Student: The target is a LuxR family transcriptional regulator from Bacillota: MNQERKKQLLEEYKTMPTYYGIIQIKNEKNGKIFIEAVPNIKNRWHFYKLNLDNNFYRNSLLQADWFTYKEESFSYEVLWKKKTDDVDNMKEELKKRKKEWLLKLEPYGEKGYNKPMRE

The starting binder is a nanobody, numbered sequentially along its chain: QVQLQESGGGLVQPGGSLRLSCAASGDTSNIQIVGWYRQAPGHQRELVAVKRSDGSTAYTESVKGRFTISRDNARKMVYLQMNSLKPEDTAVYYCNANTRVKRGGISMTEEYWGQGTQVTVSS

Folding the sequences together gives this model.
Amino acid sequence: MNQERKKQLLEEYKTMPTYYGIIQIKNEKNGKIFIEAVPNIKNRWHFYKLNLDNNFYRNSLLQADWFTYKEESFSYEVLWKKKTDDVDNMKEELKKRKKEWLLKLEPYGEKGYNKPMRE
Amino acid sequence: QVQLQESGGGLVQPGGSLRLSCAASGDTSNIQIVGWYRQAPGHQRELVAVKRSDGSTAYTESVKGRFTISRDNARKMVYLQMNSLKPEDTAVYYCNANTRVKRGGISMTEEYWGQGTQVTVSS
Repeated sequence: MNQERKKQLLEEYKTMPTYYGIIQIKNEKNGKIFIEAVPNIKNRWHFYKLNLDNNFYRNSLLQADWFTYKEESFSYEVLWKKKTDDVDNMKEELKKRKKEWLLKLEPYGEKGYNKPMRE
Repeated sequence: QVQLQESGGGLVQPGGSLRLSCAASGDTSNIQIVGWYRQAPGHQRELVAVKRSDGSTAYTESVKGRFTISRDNARKMVYLQMNSLKPEDTAVYYCNANTRVKRGGISMTEEYWGQGTQVTVSS
């Protein structure tokens, strides 16, 4: 492998865009949805499936229904995404975006797995 | 493809009212959520009101009881009635729509914006 090709591959990796956004997990059997703001959407569904299979979100309604309804009852969607390159404070940006999407979808009670945010 | 165009902004005194309109065109049958956002100078754009396809509505706390979102599907219009306006309501107001579409057999959510209309509330 020549040095010019190696440098090109490293630069492409360094400059690959990353996206933050809002993801949705839906139980297709009961219609309930879960939404979350995530700092990087890459491989997020695989990450959630692995964690749910291993009971990492115990005490959540989503975790309980994951075991009850099984993985094949659930679907995943990226509802919104944006490149990360202009964000000054990702933690505050994610909090703001999650608040907006919680208002849009109100995924509570019979509609979903989210808990209302304390104002 | 959906196109959105706002109108009805202007200058109004505190306590006054305005009605914003948003004309939707293009493939409007797939719109699942319509809404209004606003952006004041020096602030990030914020969600103000939404209306969902089942007819339900929600509002940000600062406008509850003063603002009403409505939709006329026959005319392809979305409205925001703004009553009891305050100086802090001064902003550019944006119409927003979220659609559900299938692309390559996959269901997706797409987002569309208008260009904005200025509302100024000043004594």

Tutor: All structures here are modelled, so every effect on binding is a prediction rather than a measurement.

Student: The first step is T28I/A58S. Binder T28 in CDR1 has no lasting contact, while A58 in CDR2 rests against target L103. True or false: this variant binds less tightly than the starting baseline.

Tutor: True, it is predicted to bind less tightly, so both substitutions are dropped. I28 stays clear of the target, while S58 keeps L103 and adds a hydrogen bond to target E106. The contacts don't explain the loss, and neither substitution can be singled out.

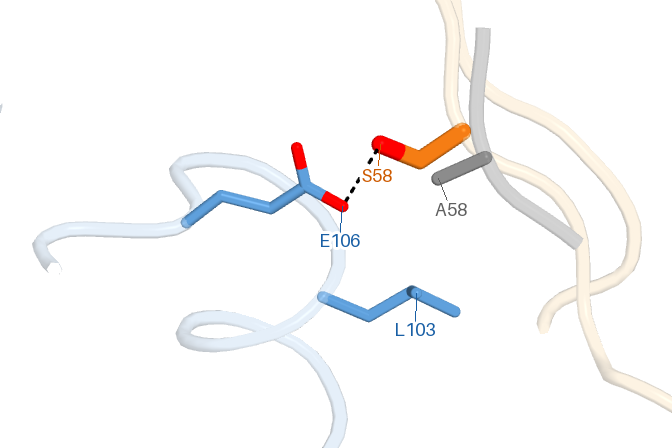
A58S beside target L103 and E106, with the old side chain gray, the new one orange and target residues blue. Each close-up shows one of several predicted models, with close polar atoms joined by dashes; some don't hold up in repeat predictions, and the text doesn't count them.

Student: Next is Q32N, at a CDR1 residue with no steady contact. What is its impact on binding strength?

Tutor: Predicted strength decreases, and Q32 stays. The shorter amide makes no steady contact either, so the cause is unclear.

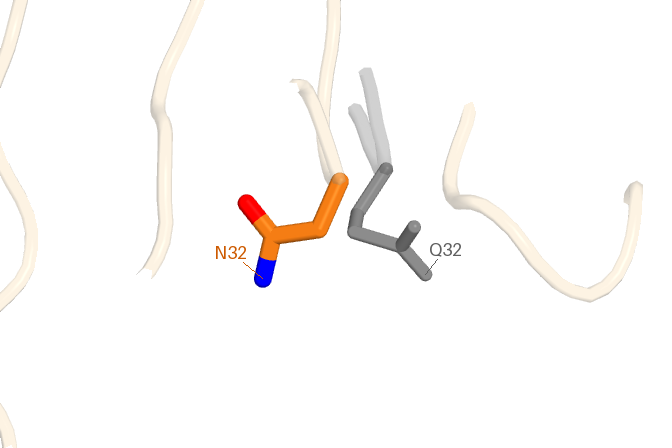
Q32N, with no target residue near enough to draw.

Student: T57 in CDR2 also sits away from the target. With T57S, is binding tightened or loosened?

Tutor: Tightened, by the look of the model, and T57S joins the baseline. S57 makes no lasting contact, but framework L47 now leans on target K104. Any benefit is probably indirect.

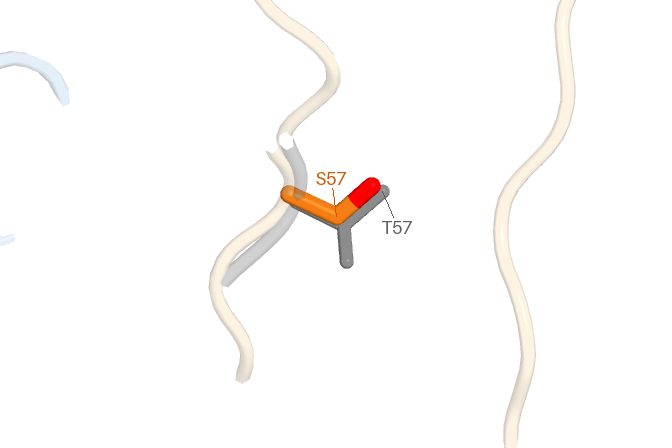
T57S, with no target residue within drawing range.

Student: Binder R52 in CDR2 hydrogen-bonds to the backbone of target L103 and K104 and forms a salt bridge with E106, though it lies near positive K111. A58 touches target L103. Is R52H/A58V likely to make the binder stickier?

Tutor: No, it is predicted to be far less sticky. V58 touches target L103 and E106, but H52 keeps only the bond to the K104 backbone. Some framework contacts go too, despite gains in CDR1 and CDR3. Histidine probably lacks the reach and charge needed, though valine may share the blame.

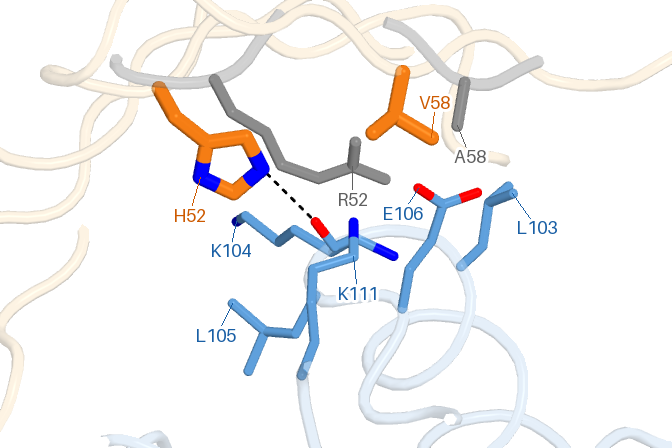
R52H/A58V with target L103, K104, L105, E106 and K111.

Student: V50L/R52N changes that arginine along with CDR2's V50, which lies against target K104. My colleague thinks it binds more poorly than the baseline. Is that true?

Tutor: The prediction agrees, by a wide margin. The model finds no reliable binding arrangement, so there are no contacts to read. Asparagine cannot form arginine's salt bridge and leucine might crowd the site, but their effects are inseparable here.

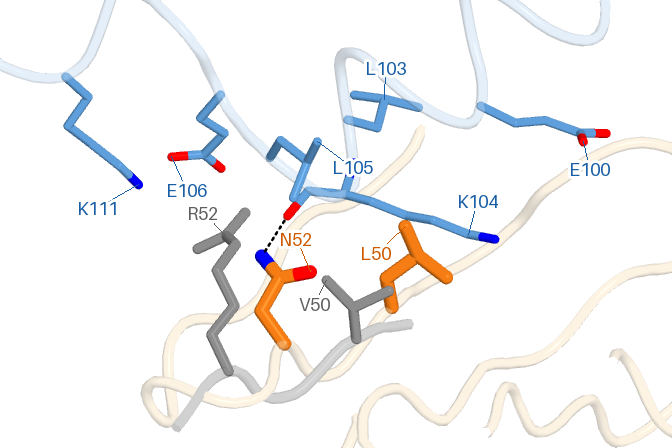
V50L/R52N with target E100, L103, K104, E106 and K111.

Student: Binder T109 in CDR3 hydrogen-bonds to target E77 through both backbone and side chain, and touches L79. True or false: T109E binds less tightly than the baseline.

Tutor: True, far less tightly in the prediction. E109 loses those contacts and puts a negative charge beside target E77, so repulsion is the likely cause. Binder N96 also loses its hydrogen bond to target K104.

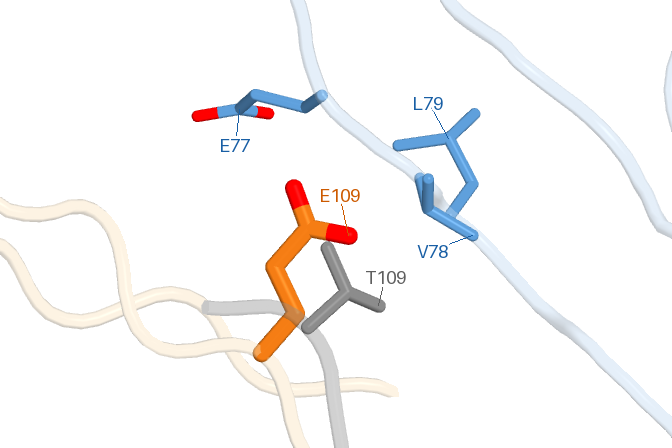
T109E beside target E77, V78 and L79.

Student: N30S/T109Y replaces the same threonine, along with CDR1's N30, which has no steady contact. How does binding strength respond?

Tutor: Computed strength increases, and both substitutions enter the baseline. Y109 gives up the bonds to target E77 but lies against L79 and W101, while S30 stays out of contact. Binder I33, A58 and M108 also gain contact with target K104, E106 and K81, respectively. An aromatic ring plausibly suits the hydrophobic L79 and W101, although S30 could contribute.

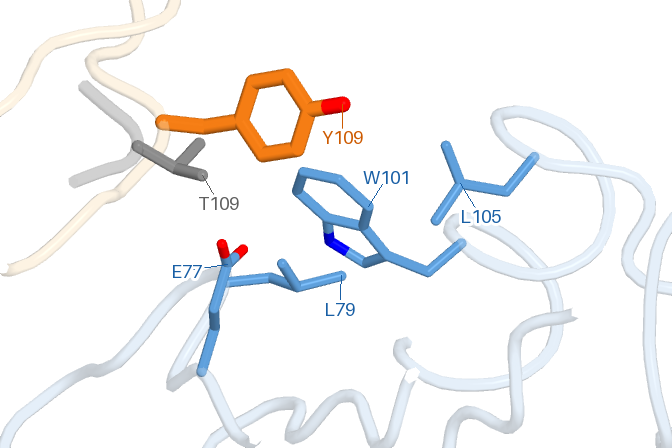
T109Y with target E77, L79, W101 and L105.

Student: R52I, on its own, replaces the arginine that holds target E106 and the backbone of L103 and K104. Tightened or loosened?

Tutor: Greatly loosened, going by the model. I52 only grazes target K104, and binder L47, A58 and N96 lose contacts as well. This isolates position 52: isoleucine offers neither charge nor side-chain hydrogen bonds, and this site seems to need them.

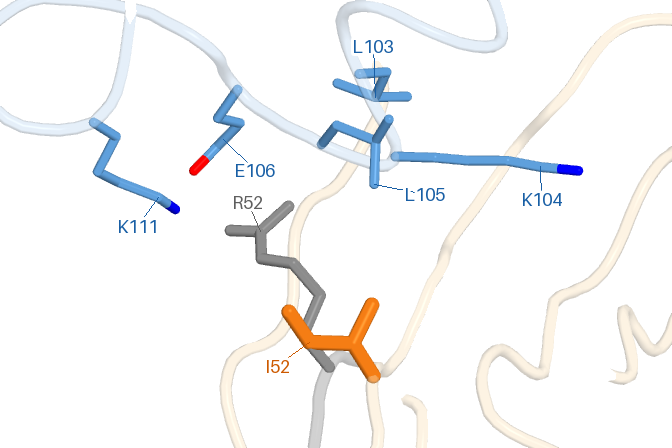
R52I with target L103, K104, L105, E106 and K111.

Student: I33S/R52N alters that arginine and CDR1's I33, which now rests on target K104. Is it likely to be stickier?

Tutor: No, it is expected to be much less sticky, and no dependable pose emerges. Losing arginine could be enough, but swapping hydrophobic isoleucine for a small polar residue may add to the damage.

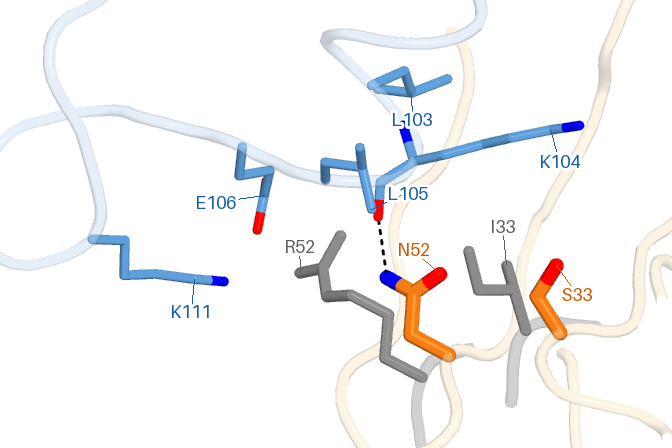
I33S/R52N with target L103, K104, L105, E106 and K111.

Student: Binder V50 touches target K104, and Y109 touches L79 and W101. Is my colleague right that V50W/Y109H binds more poorly than the baseline?

Tutor: Yes, far more poorly, as modelled. W50 still meets target K104. H109 keeps L79 and forms a backbone hydrogen bond with V78, but leaves W101. Despite new contacts elsewhere, target K104 loses its contact with binder I33, its hydrogen bond to N96 and its salt bridge with E111. Bulky tryptophan may disturb the lysine's surroundings, though histidine's part is unresolved.

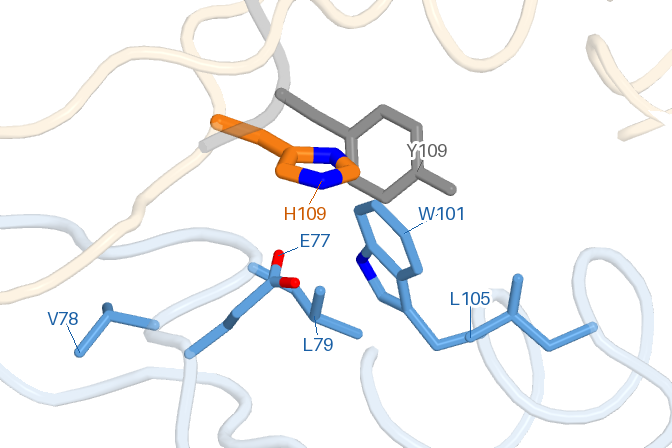
Y109H with target E77, V78, L79, W101 and L105.

Student: V50G removes the side chain next to target K104. True or false: it binds less tightly than the baseline.

Tutor: True, and the predicted loss is large. G50 has no lasting contact. Valine probably supports the hydrocarbon stretch of the lysine, and glycine may also make the binder's strand too flexible.

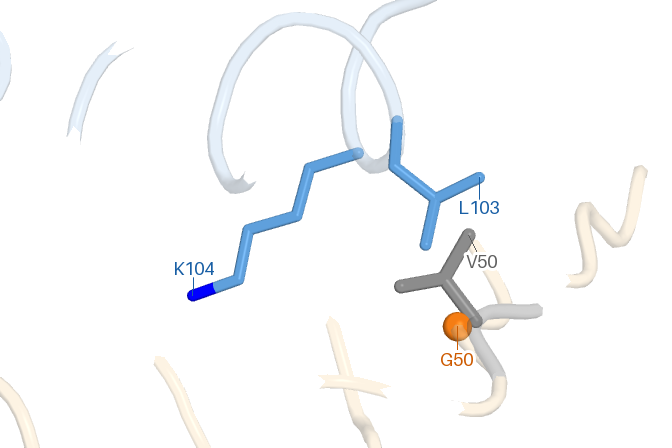
V50G near target L103 and K104.

Student: Binder Q32 still has no steady contact. What does Q32F do to binding strength?

Tutor: Predicted strength increases, and Q32F joins the baseline. F32 settles against target W101, and binder I33 reaches target L105. Y109 moves off W101 and hydrogen-bonds to target E77, while A58 and M108 lose their recently gained contacts. The ring likely supplies hydrophobic contact that neither glutamine nor asparagine made.

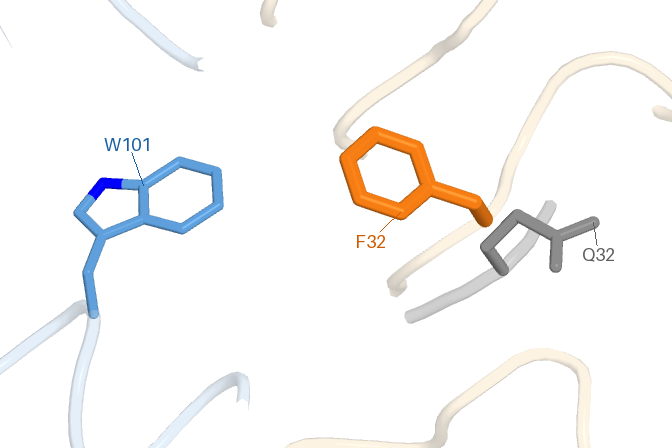
Q32F beside target W101.

Student: F32P replaces the ring lying on target W101. Is binding tightened or loosened?

Tutor: Loosened, the model suggests, so F32 stays. P32 makes no steady contact, binder N98 loses touch with target W101, and I33 leaves L105. Y109 returns to W101 but drops its bond to E77. A new Y109 backbone bond to target L79 and binder E111's salt bridge to K104 apparently don't compensate. Proline is probably too short and may constrain the loop.

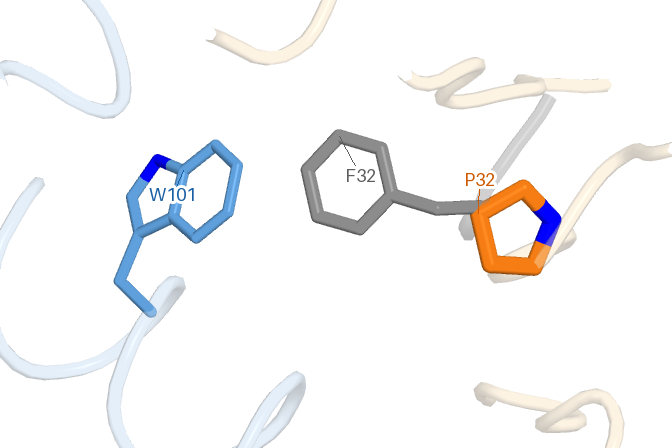
F32P near target W101.

Student: Binder F32 and CDR3's N98 both touch target W101, and N98 hydrogen-bonds to K104. Is F32L/N98V likely to make the binder stickier?

Tutor: No, far less sticky in the prediction, with no trustworthy placement on the target. Valine's side chain cannot accept the lysine's hydrogen bond, and leucine lacks a flat aromatic face. Either or both could matter.

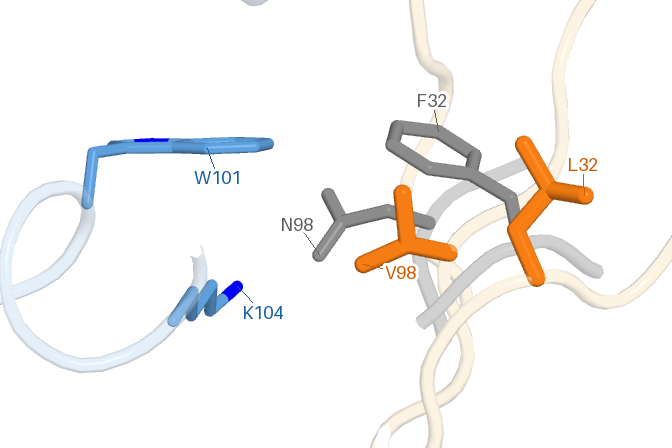
F32L/N98V with target W101 and K104.

Student: Binder I33 lies against target K104 and L105. My colleague expects I33G to bind more poorly than the baseline. Does that hold?

Tutor: Yes, the computed drop is large. G33 keeps neither contact, and framework Y37 and L47 lose packing against target K104, with Y37 also losing it against E100. Binder R52 now touches K104 and D54 forms a salt bridge with target K111, seemingly too little to compensate. Isoleucine likely forms a wall of the pocket around K104.

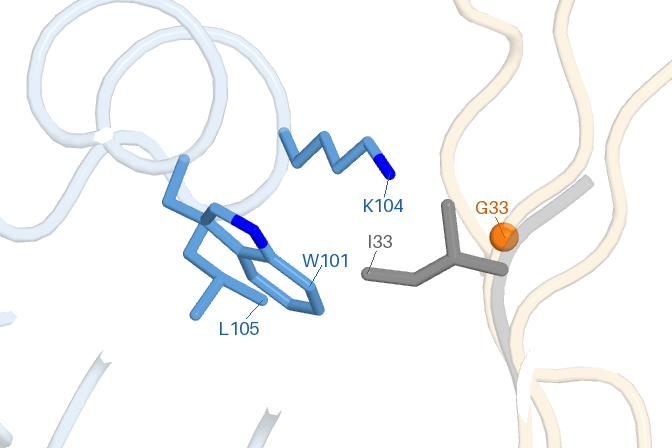
I33G with target W101, K104 and L105.

Student: Which design is best overall?

Tutor: The one carrying N30S/Q32F/T57S/T109Y, predicted to bind far better than the start, with a confidently modelled interface: QVQLQESGGGLVQPGGSLRLSCAASGDTSSIFIVGWYRQAPGHQRELVAVKRSDGSSAYTESVKGRFTISRDNARKMVYLQMNSLKPEDTAVYYCNANTRVKRGGISMYEEYWGQGTQVTVSS

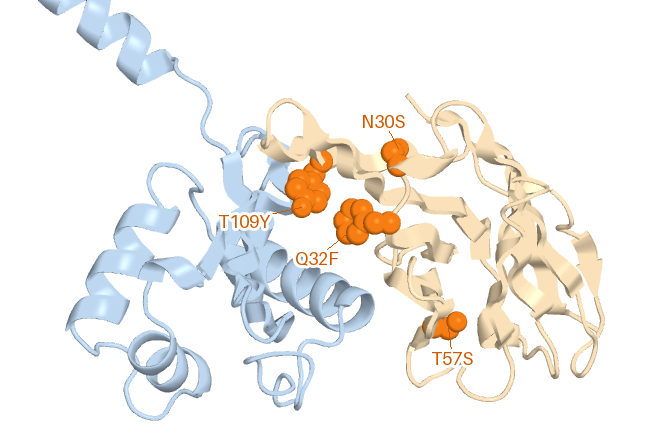
The final complex, with the target pale blue, the binder pale orange and side chains that differ from the start as orange spheres.

Student: What does this target want from a binder?

Tutor: The predictions favor enclosing target K104, on a helix, with hydrophobic binder residues I33, L47 and V50, while Y37, N96 and N98 hydrogen-bond to it. They favor arginine at binder position 52, reaching the backbone of target L103 and K104 and the charge of E106.

Aromatic side chains suit binder position 32, against target W101, and apparently 109, where tyrosine covers L79 and bonds to E77 on the target's strand. The serines at 30 and 57 are carried along without direct contacts.

The predictions argue against replacing R52, putting glycine at 33 or 50, using asparagine or proline at 32, or placing a negative charge at 109. Larger residues at 50 and valine at 98 are also suspect, though they appear only alongside other substitutions.